User: The target is a Gossypium (cotton) leucine-rich repeat-containing N-terminal plant-type domain-containing protein, possibly just one domain of it: MKSYFSTSIPTFCLLSIMAITSGFTRATKSDSEWLVAEAKALIETGWWSNYTRAENHCTWPGIQCNAGTVIEIDLGGHGLNGDITPQIGALSKLQLLNLSWNSLTGELPSSLGNLTQLAVLDASYNHIHSIPLAIQRMENLVSLSLSE

The starting design is an 81-residue minibinder: MARPRRHLHILFNKEAGEAMVYILNLDTGDYERYIFDFDGRLLYYESSPSDPEARALSYPDEDDEYWRFVFALLDLRRRRA

The two are predicted to dock like this:
Amino acid sequence: MKSYFSTSIPTFCLLSIMAITSGFTRATKSDSEWLVAEAKALIETGWWSNYTRAENHCTWPGIQCNAGTVIEIDLGGHGLNGDITPQIGALSKLQLLNLSWNSLTGELPSSLGNLTQLAVLDASYNHIHSIPLAIQRMENLVSLSLSE
Amino acid sequence: MARPRRHLHILFNKEAGEAMVYILNLDTGDYERYIFDFDGRLLYYESSPSDPEARALSYPDEDDEYWRFVFALLDLRRRRA
């Protein structure tokens, strides 16, 4: 019975626990480091090859940000081809991904399961023929569209 | 024989514990719409009325790649509910 101790953890133990877990505070990666990681992921998709020198990826076509973080990608009907690279899964705050009406091939990458805030995934009207089970980890997914 | 081209749309309603599955045959324009609860129980079914005399009872086909995927998603939502 967890309450049979009747007292809180001693302050020294709490300070020790906080010191052990302070690694996440030392990983105080700035917003600029987050933005660099997102820009790298976007570049590795190959969908913005003409914009790799642009200083602000939030101005790239189809990208919408909130406070510098990518929250939406809308590239419907943008002539995309090839496979979706796993680096798209690094956009952990992404809420909408629209890739409909392109010529994308292969399967959705399993790294999409990392996008736990994604609510809308539209990959319809492509040549995507397989969906990895990792997509099940997208607990906030409300709408999923596919077609052959 | 090639499979018909199909559009699959799945909507999840987490609060109601339901999923809607919409399947459109892109070659004919015929559609089917299902509502399941997360226990896999069919709550609602409709199909396009393109030929009511030839309308057969349409059930999910476990040998169909799309339906195997739909069932896997429903089962996982059940386990997380």

Where do they meet?

Advisor: The binder's first strand pairs with the target's last strand through backbone hydrogen bonds spanning V142 to E148. Its second helix lies against target I131, Q136, E139 and L144. All structures and binding outcomes here are computed predictions, without laboratory measurement.

User: Binder K14, in a loop, grazes target E139. How does K14→P change affinity?

Advisor: Predicted affinity stays about level. Proline makes no lasting contact, suggesting the lysine adds little. The parent sequence stands.

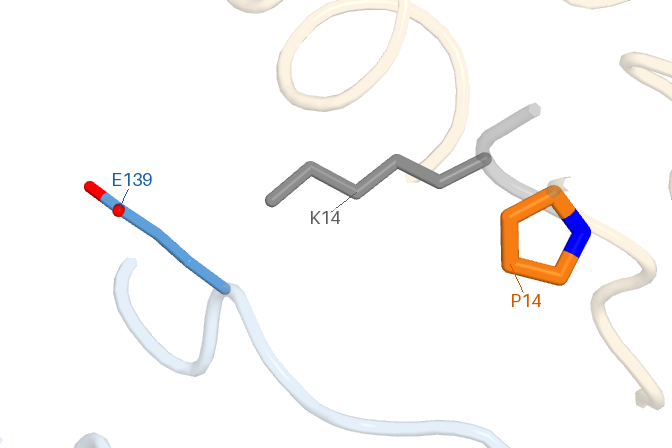
K14→P near target E139, with the old side chain gray, the new one orange and target residues blue. Throughout, dashed lines are the polar contacts of just the one model drawn; some don't hold up in repeat predictions, and the text doesn't count them.

User: Binder Y44, in strand 4, has no stable target contact. Should Y44→W keep, gain or lose binding?

Advisor: It is predicted to gain. Tryptophan rests against target F5, and binder F69 picks up target L146. The larger ring plausibly reaches a hydrophobic partner that tyrosine misses. This mutant becomes the parent sequence.

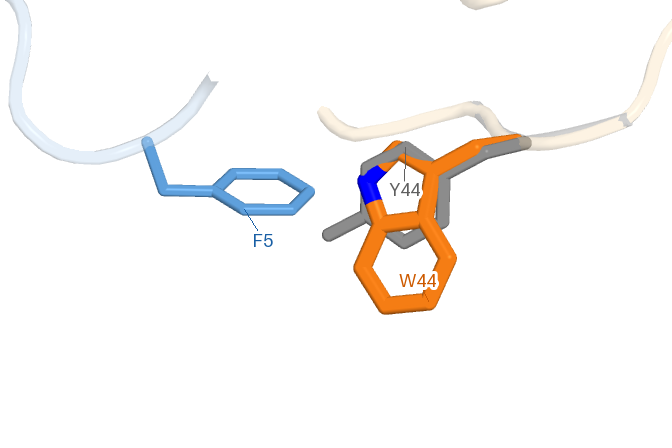
Y44→W beside target F5, with the old binder laid onto the new pose.

User: Binder R33, in strand 3, also lacks a stable contact. What does R33→F do to complex formation?

Advisor: The complex is predicted to be less favoured. Phenylalanine reaches target F5, but binder L26 loses target Y125 and binder F69 loses target L146. The new contact may come at the expense of fit elsewhere, and the change is dropped.

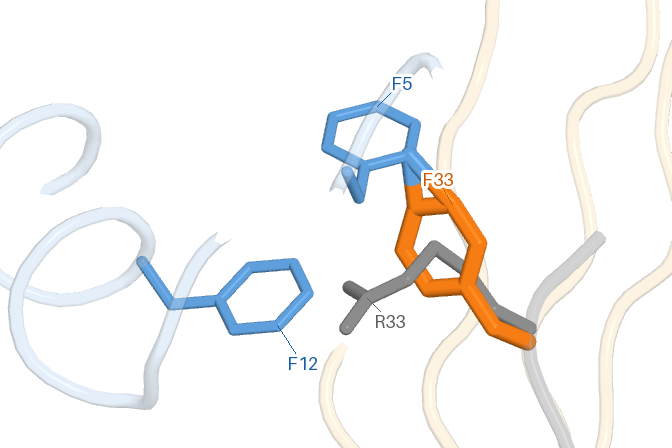
R33→F with target F5 and F12, the old binder overlaid on the new pose.

User: Binder loop residue R5 brushes target E148. Does R5→P at least equal the parent sequence?

Advisor: Yes, it roughly matches it in prediction, without replacing it. Proline also brushes that glutamate, binder R6 gains a salt bridge to it, and binder F69 loses target L146. The charge at position 5 seems dispensable.

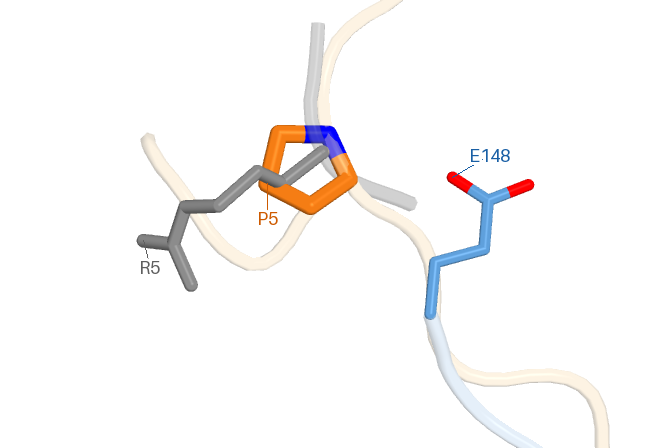
R5→P beside target E148.

User: Binder L26, in a loop, leans on target Y125. Does L26→V reduce affinity?

Advisor: Yes, predicted affinity falls. Valine is probably too short to reach the ring. Binder H7 takes up that tyrosine and R6 bridges to target E148, but binder F69 and L76 lose target L146 and Q136. Leucine stays.

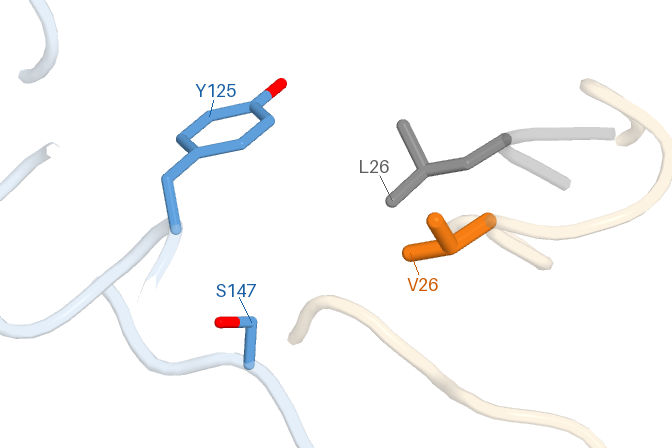
L26→V with target Y125 and S147.

User: Binder H9, in strand 1, hydrogen-bonds to target S145 and the backbone of L144. How does H9→N affect affinity?

Advisor: The prediction is lower affinity, so histidine stays. Asparagine keeps both bonds, so the contacts don't explain the loss. Perhaps the ring offers a fit that a small amide cannot.

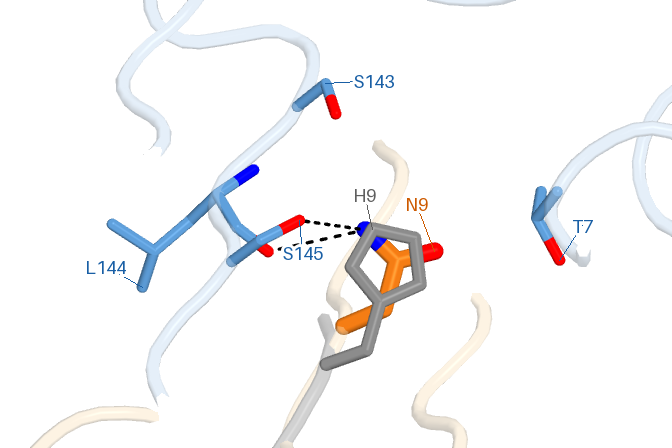
H9→N with target T7, S143, L144 and S145.

User: Binder loop residue R3 forms a salt bridge with target E148. Is R3→F expected to keep, gain or lose binding?

Advisor: It is expected to lose binding and is set aside. Phenylalanine settles against target H129, I131 and L146, while binder F69 loses L146. The new packing apparently fails to repay the lost charge pair and helix contact.

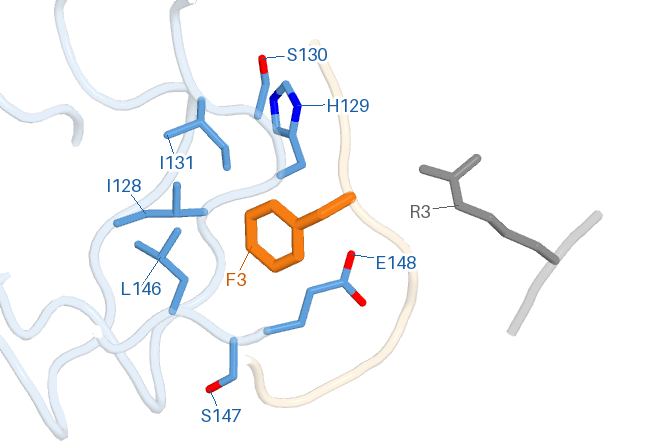
R3→F near target H129, I131, L146 and E148, the old binder overlaid on the new pose.

User: Binder H7, in strand 1, sits against target S147. Predict the effect of H7→I on the complex.

Advisor: Complex formation is predicted to be strongly disfavoured, and no reliable binding arrangement emerges. A branched, nonpolar side chain may suit the serine's surroundings poorly. Histidine is retained.

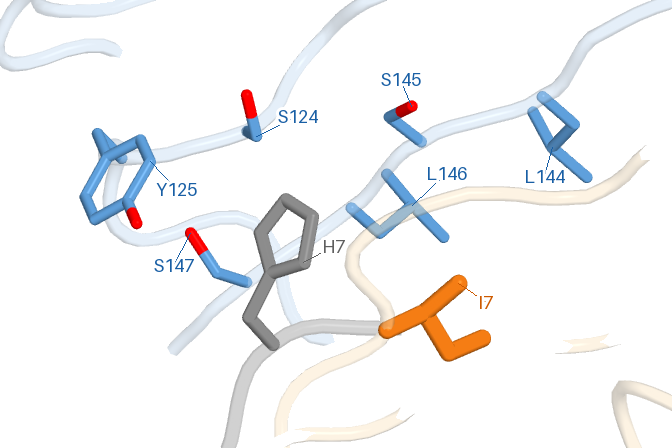
H7→I near target Y125 and S147, the mutant laid onto the parent's pose.

User: Binder A16, in a loop, makes no lasting target contact. Is A16→N at least as good as the parent sequence?

Advisor: No, it is predicted to fall short and is dropped. Asparagine makes no lasting contact either, while binder R3 loses its bridge to target E148 and binder F69 loses target L146. Nothing local explains this.

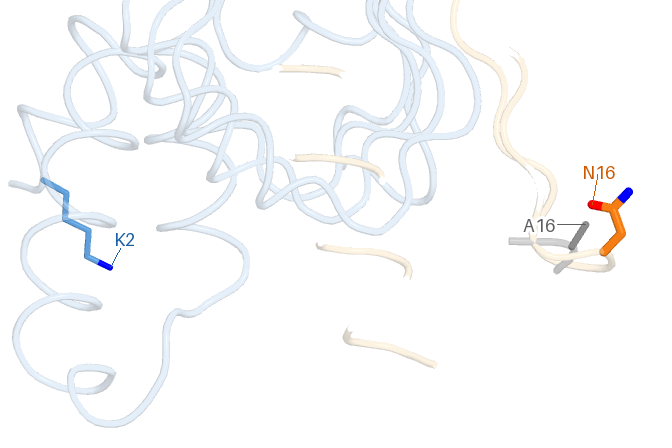
A16→N near target K2.

User: Binder R77, in helix 2, hydrogen-bonds to the backbone of target M138 and L141. Does R77→F weaken binding?

Advisor: No, modelled affinity holds steady. Phenylalanine lies against target E139 and binder Y66 gains target L146, while binder L26 and F69 lose target Y125 and L146. Packing seems able to offset the hydrogen bonds, but the parent sequence stands.

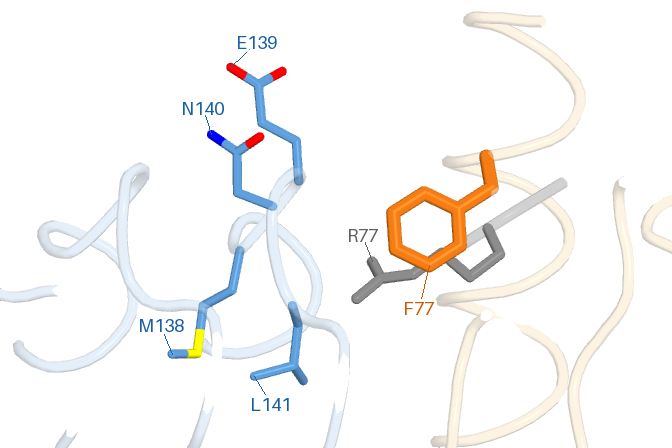
R77→F with target M138, E139, N140 and L141.

User: Binder L76, on the same helix, touches target Q136 and R137. What does L76→R do to affinity?

Advisor: It probably leaves it unchanged, by prediction, and is not adopted. Arginine instead lies along target E139 and forms a salt bridge, while binder F69 loses target L146. This looks like an even trade on a polar surface.

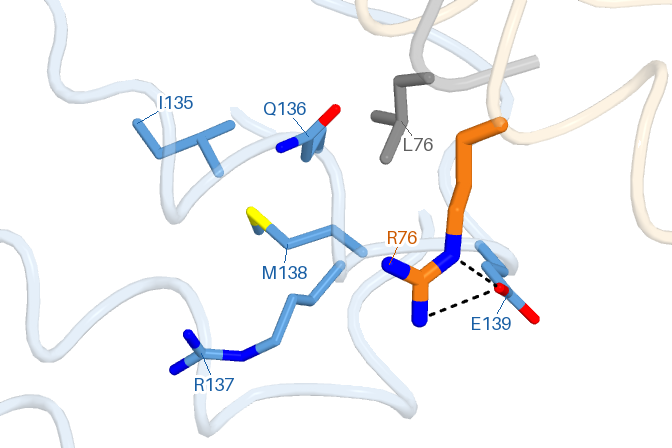
L76→R beside target I135 through E139.

User: Binder E46, in strand 4, has no stable target contact. Would E46→W keep, gain or lose binding?

Advisor: A large loss is predicted, so glutamate stays. Tryptophan finds no steady partner. Binder L8 gains target L146, but binder H9 loses its bond to the backbone of target L144. The bulk may disturb the strand pairing indirectly.

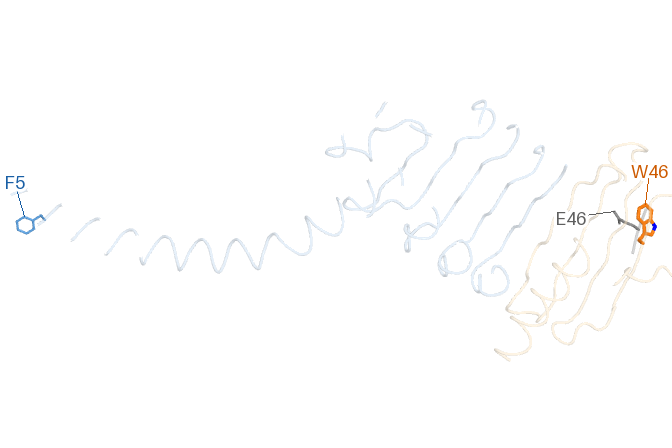
E46→W near target F5.

User: Back to binder K14, which skims target E139 and N140. How does K14→D affect complex formation?

Advisor: It is predicted to be about unaffected, and lysine stays. Aspartate makes no stable contact. Binder R6 replaces R3 at target E148, binder A72 replaces L76 at target Q136, and binder R80 bonds to target E139's backbone. As with proline, losing the positive charge seems to matter little.

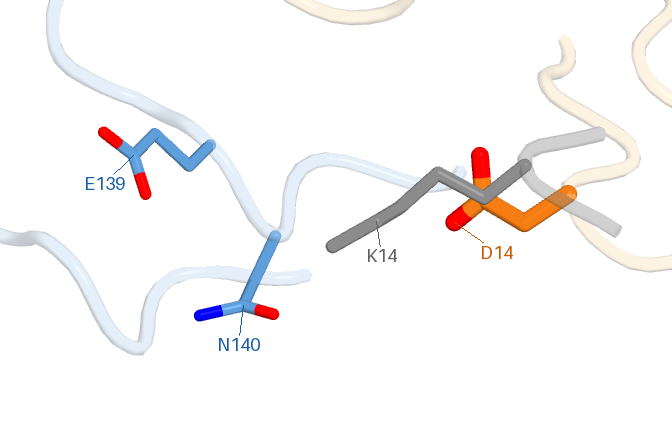
K14→D near target E139 and N140.

User: Binder H7 again, against target S147. Does H7→F measure up to the parent sequence?

Advisor: No, it is predicted to fall far short, with no trustworthy pose. Since both isoleucine and phenylalanine fare badly, the position probably needs histidine's polarity or exact shape, and it keeps histidine.

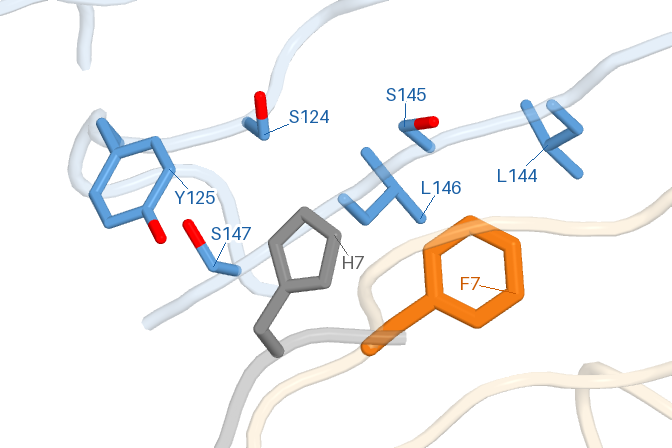
H7→F near target Y125 and S147, the mutant laid onto the parent's pose.

User: And binder H9, bonded to target L144 and S145: does H9→G reduce affinity?

Advisor: Yes, sharply in the prediction, and the complex cannot be placed with confidence. Glycine removes the side chain and likely loosens the strand, which would explain why it fares worse than asparagine. Histidine stays.

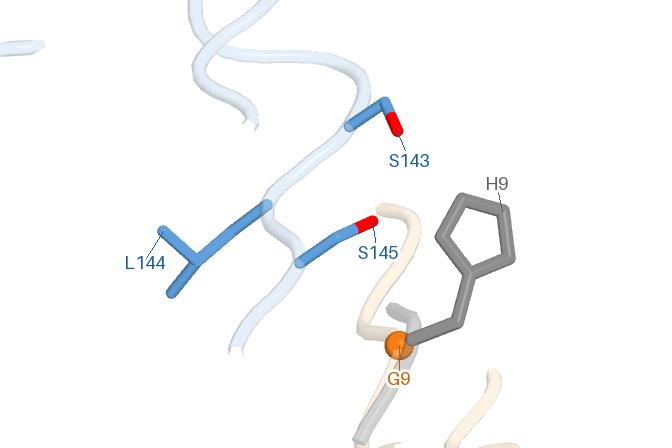
H9→G with target S143, L144 and S145.

User: Binder F69, in helix 2, contacts target I131, L144 and L146. How does F69→L change affinity?

Advisor: It raises predicted affinity, giving a new parent sequence. Leucine keeps target I131 and L144 and trades L146 for I135. Binder R6 also gains packing, a hydrogen bond and a salt bridge with target E148. The smaller, flexible side chain may nest better in this aliphatic patch.

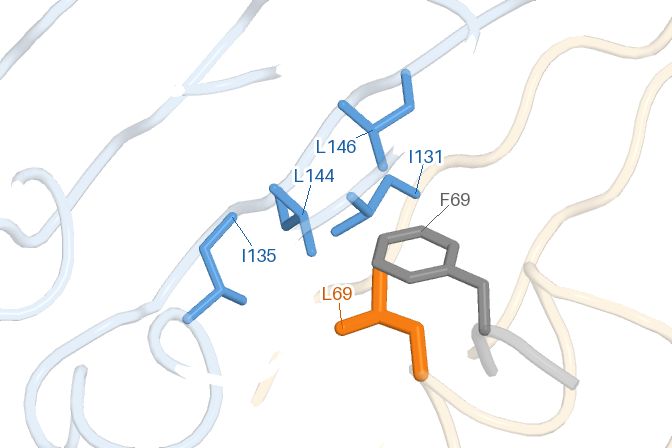
F69→L among target I131, I135, L144 and L146.

User: Binder L43, in strand 4, has no lasting target contact. Should L43→V keep, gain or lose binding?

Advisor: It is expected to keep it, and the parent sequence is unchanged. Valine makes no contact either, so trimming this side chain seems to matter little.

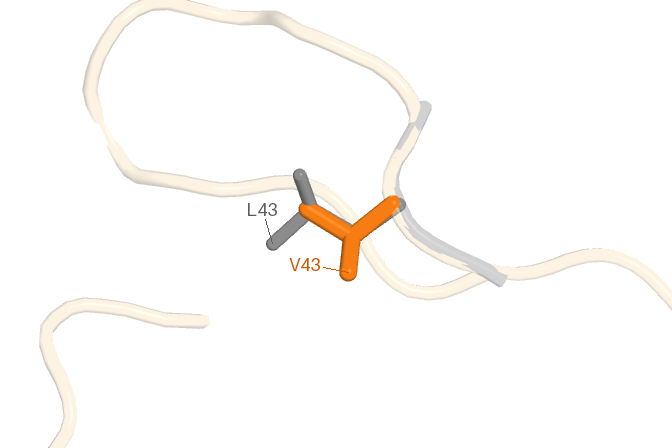
L43→V, with no target residue close enough to draw.

User: Binder Y31, in strand 3, likewise has no stable contact. What is the outlook for the complex with Y31→E?

Advisor: Complex formation is predicted to be more favoured, and this mutant becomes the parent sequence. Glutamate makes no stable contact, so the contacts leave the gain unexplained. An effect on the binder's own fold or charge is possible.

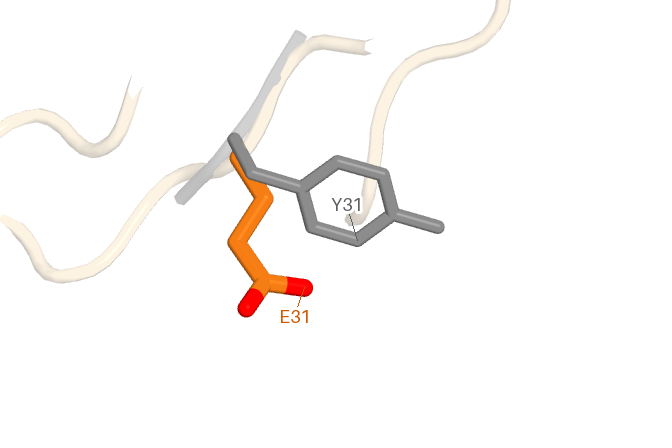
Y31→E, with no target residue near enough to show.

User: Binder N13, in strand 1, makes no steady target contact. Does N13→Y at least match the parent sequence?

Advisor: Yes, it is predicted to be about equal, and is not carried forward. Tyrosine finds no lasting partner, and binder L69 loses target L144 at little apparent cost.

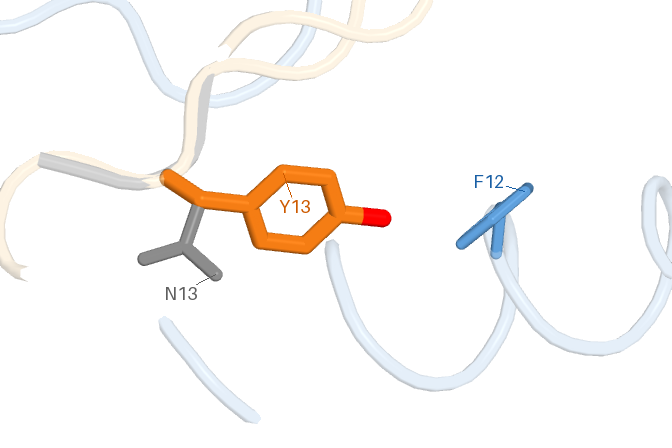
N13→Y near target F12, the old binder overlaid on the new pose.

User: Which design is best overall?

Advisor: The one combining Y31→E, Y44→W and F69→L, which has a confidently modelled interface and is predicted to bind far better than the start: MARPRRHLHILFNKEAGEAMVYILNLDTGDEERYIFDFDGRLLWYESSPSDPEARALSYPDEDDEYWRLVFALLDLRRRRA

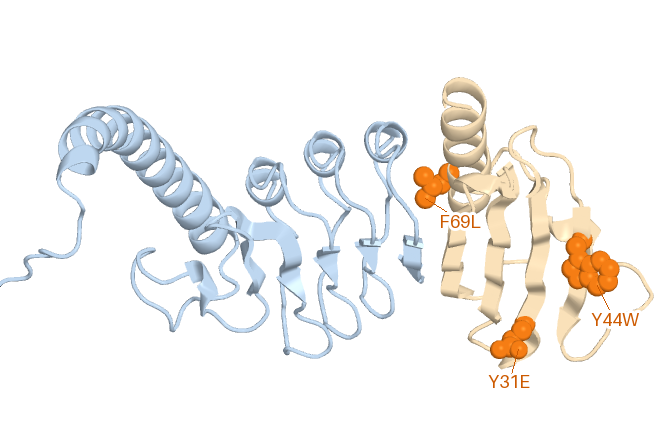
The final complex, with the target pale blue, the binder pale orange and the changed side chains as orange spheres.

User: What does this target want from a binder?

Advisor: The predictions favor a strand whose backbone, at binder positions 6, 8, 10 and 12, pairs with target E148, L146, L144 and V142. Along it, they favor histidine at 7, against target Y125 and S147, and at 9, bonding to target L144 and S145. Binder R6 pairs with target E148's charge, and leucine at 26 reaches target Y125.

On the helix, leucine is preferred to phenylalanine at 69, facing target I131, I135 and L144. Binder E65 and Y66 add packing and hydrogen bonds to the target backbone, A72 and L73 meet target Q136, and R80 bridges to target E139. Binder positions 76 and 77 each tolerate a charged or a hydrophobic side chain. Tryptophan at 44 and glutamate at 31 are also favored, though neither holds a steady target contact in the final model.

The predictions argue against replacing either histidine, shortening binder L26, putting asparagine at 16, or adding aromatic bulk at 3, 33 or 46, even where the ring finds a new contact.